Designing a minibinder against a viral histone-like protein

The target was a viral histone-like protein from Bacteroidales.

Target sequence: MSLMYHLVQRPDKSEGAAEDAKLYYGQVRVRQQITFDQLCETIADRSTASKGDVQVVLDGLIHVLNQQLQNGNSVQMGDFGSFRMSCGSRGVINKEDFDTSLFKKGKIIFTPGAKLKNMAAQPKFERIEVVKEADDGTV

Starting binder sequence: GSSMFDAGKRILKKLKPRANAEQAAYIQKGIDLMENGDEDDEDDEVEALQILMYVFFGDEFKSLFQ

In silico complex, binder last:
């Protein structure tokens, strides 16, 4: 199991670099999108559970998260991780000038459980090549 | 029709025969909650979902999924 990446060039803006110098960077690519339907099917296939029952439970997760996060509660999911709402605001000098219109767009923050963090800290990589759609003999 | 308590309870009942003693005790806690709890009570709903997600994704239960 590995993360797919390809190489991209960016200008080298470091001090002392030649004016037209470039560096190669790795860019991770998504291998494929797993849909919600596919997720439900995978869980059902690995268990005796019906796909419909799995879907109802996972829809329930979304519902509970919406309700609890809107109320400012964190939701703890054991080994999976936890969810909380975060919302910053613009600042004012005087308390009397603070108004809720100063809040920025809210963000849902997911904190992975330790097992997911450990997996993410040490990924394996597989290089892919970008293939031009041109005459294969003239590149 | 089917509520999260009903669907979750069915899933746990199907998994329990595969479970060892420790897994089965935890699964039974979830079944009991979804049979006796109030699905309109936010605390019961959150606890039921936490149990279900721990069974689905917890390392202690991965042997139930092949």
């Amino acid at each position: 199991m590995s993360l797919m990446y390809h190489l991209v060039q960016r200008p080298d803006k470091s001090e002392g670099a030649a004016e037209d110098a470039k560096l190669y960077y790795g860019q991770v690519r998504v291998r494929q999108q797993i849909t919600f339907d596919q997720l439900c099917e995978t869980i059902a296939d690995r268990s005796t559970a019906s796909k419909g029952d799995v879907q109802v439970v996972l829809d329930g997760l979304i519902h509970v998260l919406n309700q609890q996060l809107q109320n400012g509660n964190s939701v703890q999911m054991g080994d999976f991780g936890s969810f909380r709402m975060s919302c910053g605001s613009r600042g004012v000098i005087n308390k009397e000038d603070f108004d809720t219109s100063l809040f920025k767009k809210g963000k849902i923050i997911f904190t992975p459980g330790a097992k997911l963090k450990n997996m993410a800290a040490q990924p394996k990589f597989e290089r892919i090549e970008v293939v031009k759609e041109a005459d294969d003999g003239t590149v | 029709g089917s509520s999260m308590f009903d669907a979750g309870k069915r899933i746990l009942k199907k998994l329990k025969p595969r479970a060892n003693a420790e897994q089965a005790a935890y699964i039974q806690k979830g079944i009991d909650l979804m049979e006796n709890g109030d699905e309109d009570d936010e605390d019961d709903e959150v606890e039921a979902l936490q149990i279900l997600m721990y069974v689905f994704f917890g390392d202690e239960f991965k042997s139930l999924f092949q």

All structures here were computed rather than measured, and every outcome is a prediction drawn from a modeled interface.

The first variant, G58N+F65N, scored below the starting design in predicted affinity. In the binder's closing loop, G58 had grazed target D79, and F65 had rested against target R46 and S47. The variant could not be placed reliably, so losing the aromatic ring was only one possible cause.

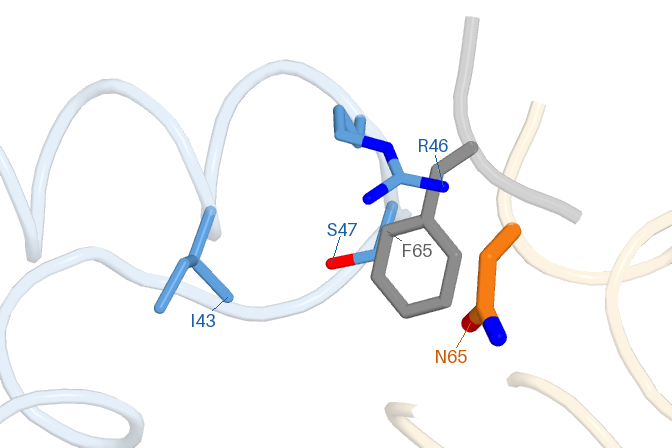
F65N beside target I43, R46 and S47, with the old side chain gray, the new one orange and target residues blue. Dashes in these pictures mark polar contacts in a single prediction; the description keeps to bonds found in a majority of the models.

With A7K+F65N, predicted affinity was far lower, and the pose was again uncertain. A7, in the binder's first helix, had fitted against target D53 and V56. Since the previous variant shared F65N, the steeper fall suggested that lysine was too long for this spot, despite the nearby acid.

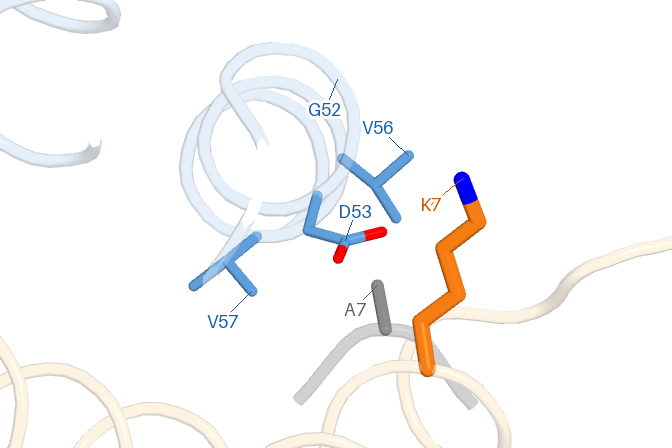
A7K with target G52, D53, V56 and V57.

M4G+F65L also scored far below the start, without a dependable pose. Binder M4 had covered target V57 and G60. Glycine removed that nonpolar side chain and tends to loosen helices, while leucine replaced the flat ring at 65 with a branched group. Either could have mattered.

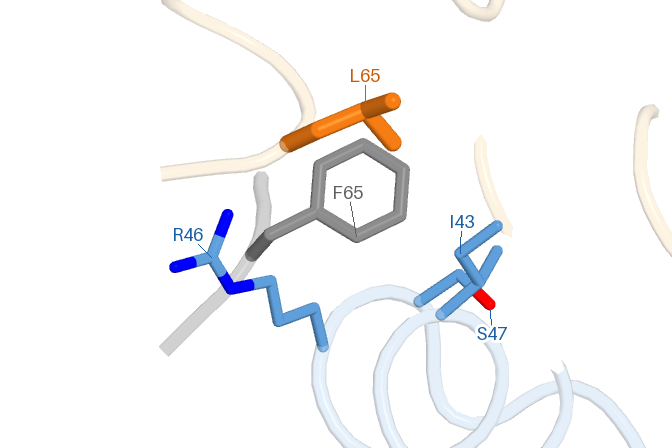
F65L with target I43, R46 and S47.

Predicted affinity was far lower for K14R+F56N. Binder K14 had only skimmed target T48, A49 and S50, whereas F56, in the third helix, had leaned on target V57. No clear pose emerged, but putting a polar amide at a greasy contact seemed more damaging than exchanging two basic residues.

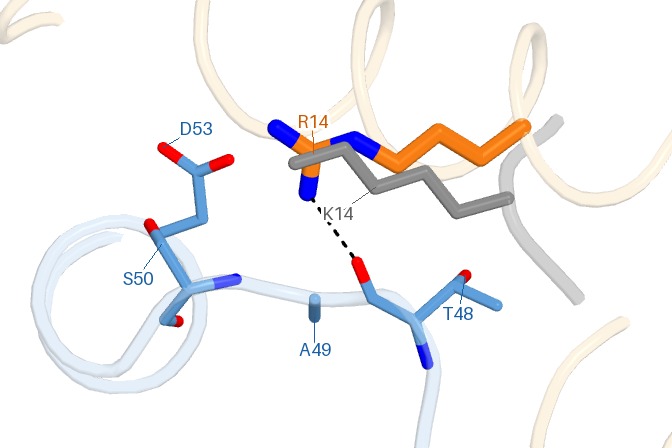
K14R with target T48, A49, S50 and D53.

E45Y+F65R came in below the start in predicted affinity. Binder E45 had lain against target V64, and arginine at 65 would have brought a positive charge toward target R46. With the variant's placement unresolved, repulsion remained a conjecture and the tyrosine could not be judged.

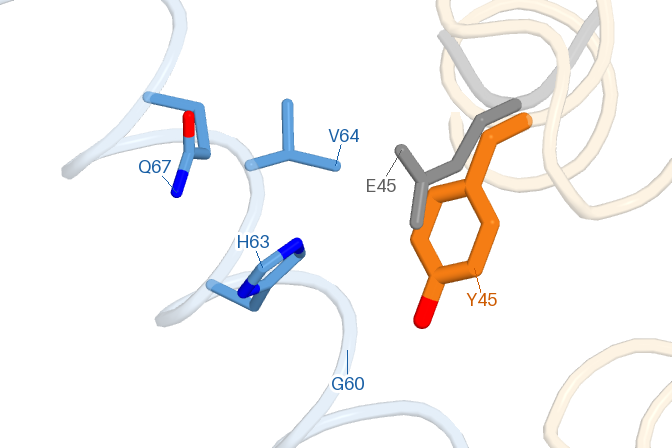
E45Y with target G60, H63, V64 and Q67.

L52V+F56W scored far above the start in predicted affinity and became the running best. Binder V52 kept the leucine's contact with target V57. W56 reached beyond V57 to target I43 and V54 and made a hydrogen bond involving the backbone with target R46. The larger indole probably filled this nonpolar patch better, perhaps in room left by valine, though neither edit was tested alone. Binder K14 and R18 gained hydrogen bonds to the target backbone at T48 and R46, and binder E42 bonded to target Q67, while binder I11 and M53 lost some packing.

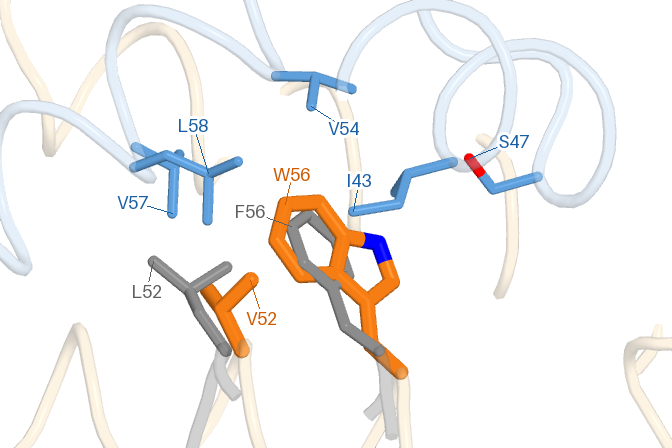
F56W and L52V with target I43, S47, V54, V57 and L58.

For L15Y+E45Q, predicted affinity was higher again, and both edits were carried forward. In the first helix, Y15 extended the leucine's contact with target S47 to A49. Binder Q45 traded packing on target V64 for a hydrogen bond to Q67, which suits an amide able to both donate and accept. Binder R10, I11 and L49 gained packing, apparently helping to offset the loss of the R18 and E42 hydrogen bonds.

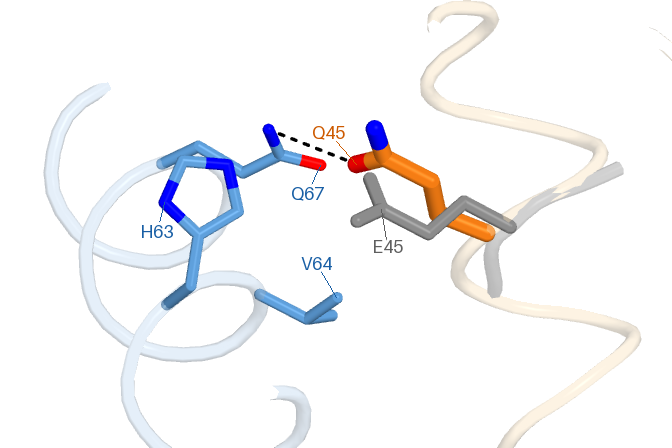
E45Q with target H63, V64 and Q67.

G58S+F65H scored far below the running best. Binder S58, like glycine, hardly met target D79. H65 held on to target R46 but lost S47, and binder R10, I11 and Y15 each gave up packing. The smaller, more polar ring may have seated the binder less well, although serine could also have strained the loop.

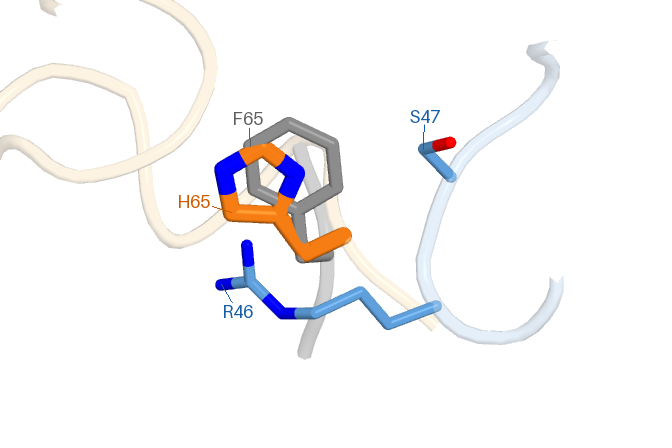
F65H with target R46 and S47.

S3I+R18K had lower predicted affinity. Near the binder's N terminus, I3 settled against target V56, which serine had only brushed. However, K18 gave up the arginine's packing on target S47 and merely grazed T48, and binder E42 and Q45 lost their hold on target Q67. The added contact apparently did not cover these losses.

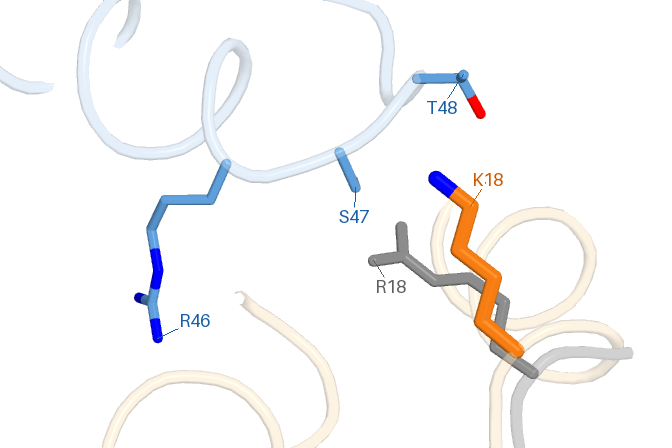
R18K with target R46, S47 and T48.

S3M+L49M left predicted affinity far lower. Binder M3 also reached target V56, and binder F57 gained target I43. But L49, in the third helix, had nestled among target V57, G60, L61 and V64, and M49 retained only L61. Branched leucine probably fitted this helical surface better than slender, flexible methionine. The bond from binder Q45 to target Q67 disappeared too.

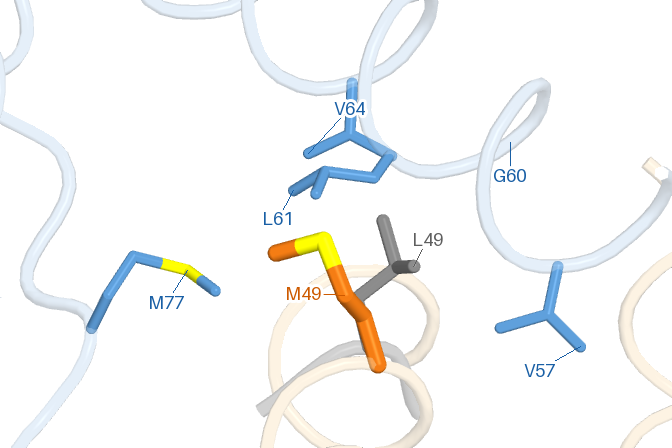
L49M with target V57, G60, L61, V64 and M77.

G8A+I11A scored far below the running best. Binder position 8 remained at the fringe of target V57. I11 had pressed against target D53 and V54, whereas A11 scarcely reached A49, so the shortened side chain probably left a gap. Binder Y15 gained a hydrogen bond to the backbone of target S47 but lost its packing on A49.

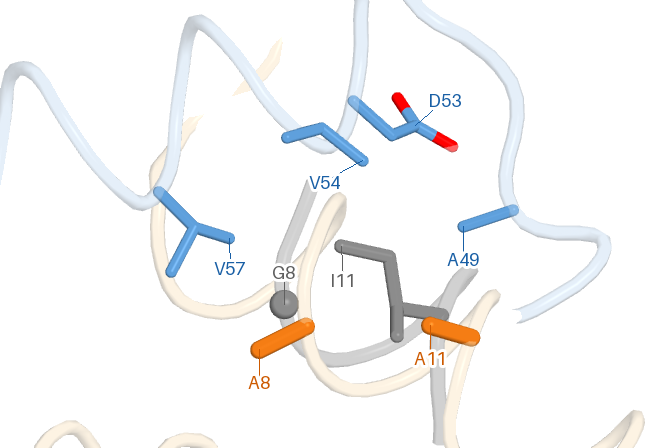
I11A and G8A with target A49, D53, V54 and V57.

Predicted affinity was also far lower with G8S+Q45H. Binder S8 added no real contact, and H45 lost the hydrogen bond to target Q67, lying loosely by H63 and V64. Binder M4, Y15 and E42 shed packing as well. The rigid imidazole may have lacked glutamine's reach, but both variants that enlarged G8 fared poorly, so crowding there was also possible.

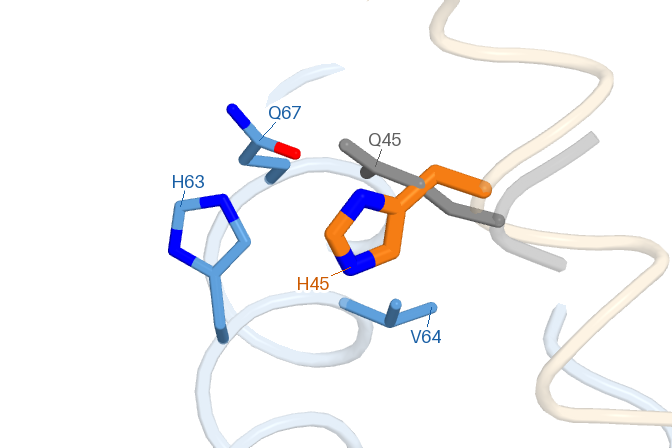
Q45H with target H63, V64 and Q67.

Y54K+K62A scored above the running best in predicted affinity and replaced it. Binder K62 had sat near target K115, and alanine removed that pairing of positive charges, a plausible source of the gain. Neither Y54 nor K54 in the binder touched the target consistently, so the contacts did not reveal that edit's role. The bond from binder Q45 to target Q67 was lost, suggesting that it was dispensable.

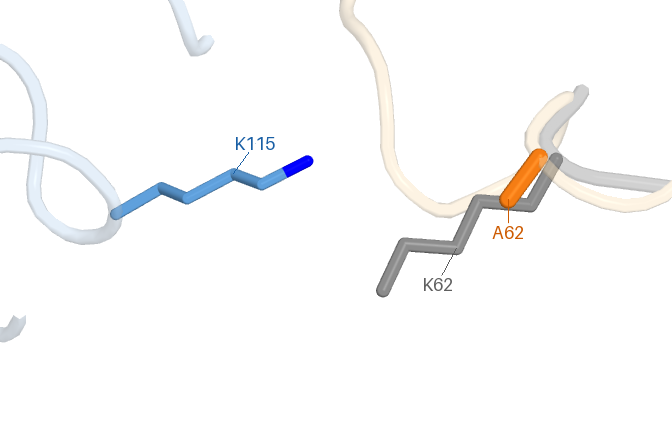
K62A with target K115.

With E22K+F65H, predicted affinity was lower than for the new running best. Position 22, in the binder's second helix, had no lasting target contact with either side chain. H65 again kept target R46 and lost S47, while binder I11, Y15 and R18 lost packing. The repeated pattern pointed toward the histidine, without isolating it.

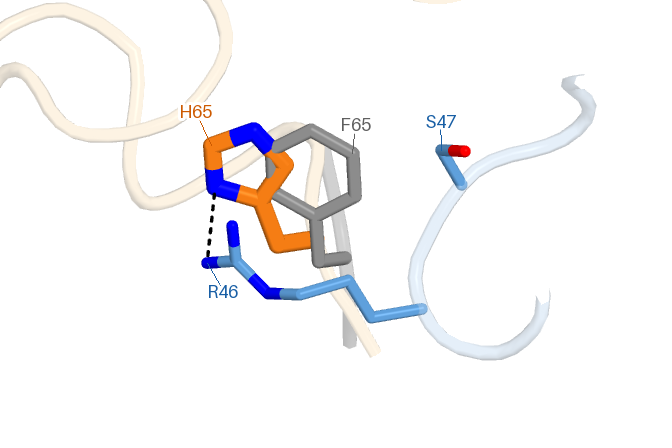
F65H with target R46 and S47.

F57K+F65V scored far below the running best and gave no trustworthy pose. Binder F57 had lightly touched target I43, R46, D79 and F80. Lysine would have introduced a charge into these partly nonpolar surroundings, close to an arginine, and valine was probably too short to replace the ring at 65.

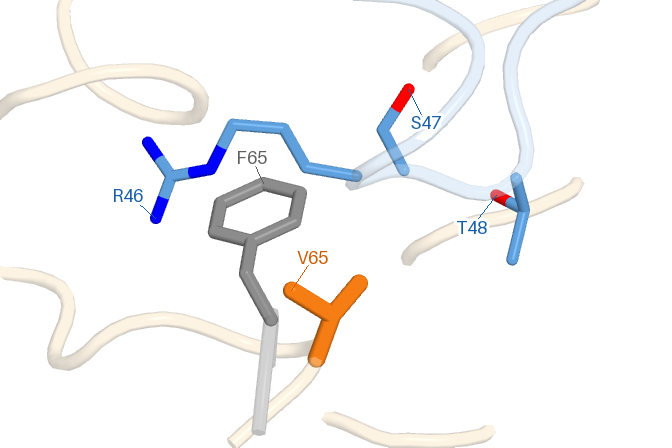
F65V with target R46, S47 and T48.

For A7L+R10W, predicted affinity was far lower, and the binder's position was unresolved. Binder R10 had lain along target D53 and formed a salt bridge with it, which tryptophan cannot do. Leucine, like lysine earlier, may also have overfilled the space that binder A7 occupied against target D53 and V56.

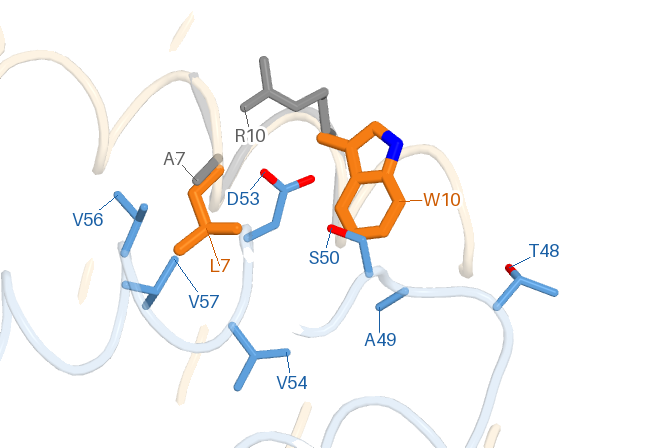
A7L and R10W, laid onto the earlier design's pose, with target T48, A49, S50, D53, V54, V56 and V57.

The best design overall carried L15Y+E45Q+L52V+Y54K+F56W+K62A. Its predicted affinity was far higher than that of the start, and its interface was modeled with confidence.

Final binder sequence: GSSMFDAGKRILKKYKPRANAEQAAYIQKGIDLMENGDEDDEDDQVEALQIVMKVWFGDEFASLFQ

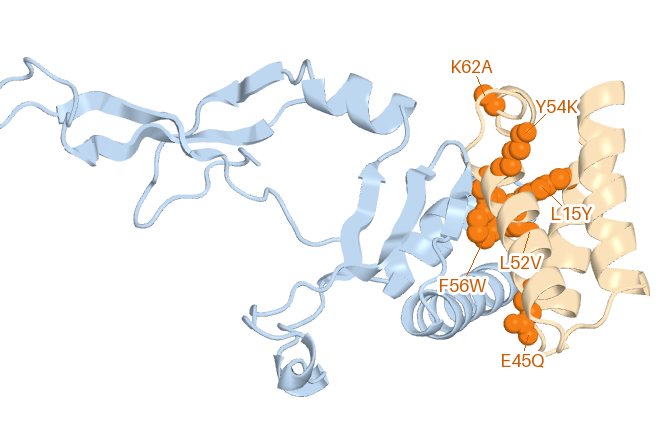
The whole final complex, with the target pale blue, the binder pale orange and side chains that differ from the start as orange spheres.

The predictions favored a nonpolar core from the binder's third helix: tryptophan at 56, alongside valine at 52, against target I43, V54, V57 and L58; leucine at 49 on target G60, L61 and V64; and methionine at 53 on target L61, M77 and F80. From the first helix, they favored methionine at 4, a small residue at 7, glycine at 8, isoleucine at 11 and arginine at 10 to pair with target D53. Binder Y15, R18 and F65 covered the target's R46 to A49 stretch. Polar contacts lined the edges, with binder K14 and Q50 bonding to the target backbone at T48 and Q76, binder E42 to target Q67 and Q68, and binder D59 pairing with target K115.

Because edits came in pairs, these preferences remained inferences. The predictions argued against bulk at binder positions 7 and 8, trimming side chains at 4 and 11, polar replacements at 56 and 57, and a positive charge near target K115. Every variant that replaced binder F65 had lower predicted affinity, which favored keeping that phenylalanine.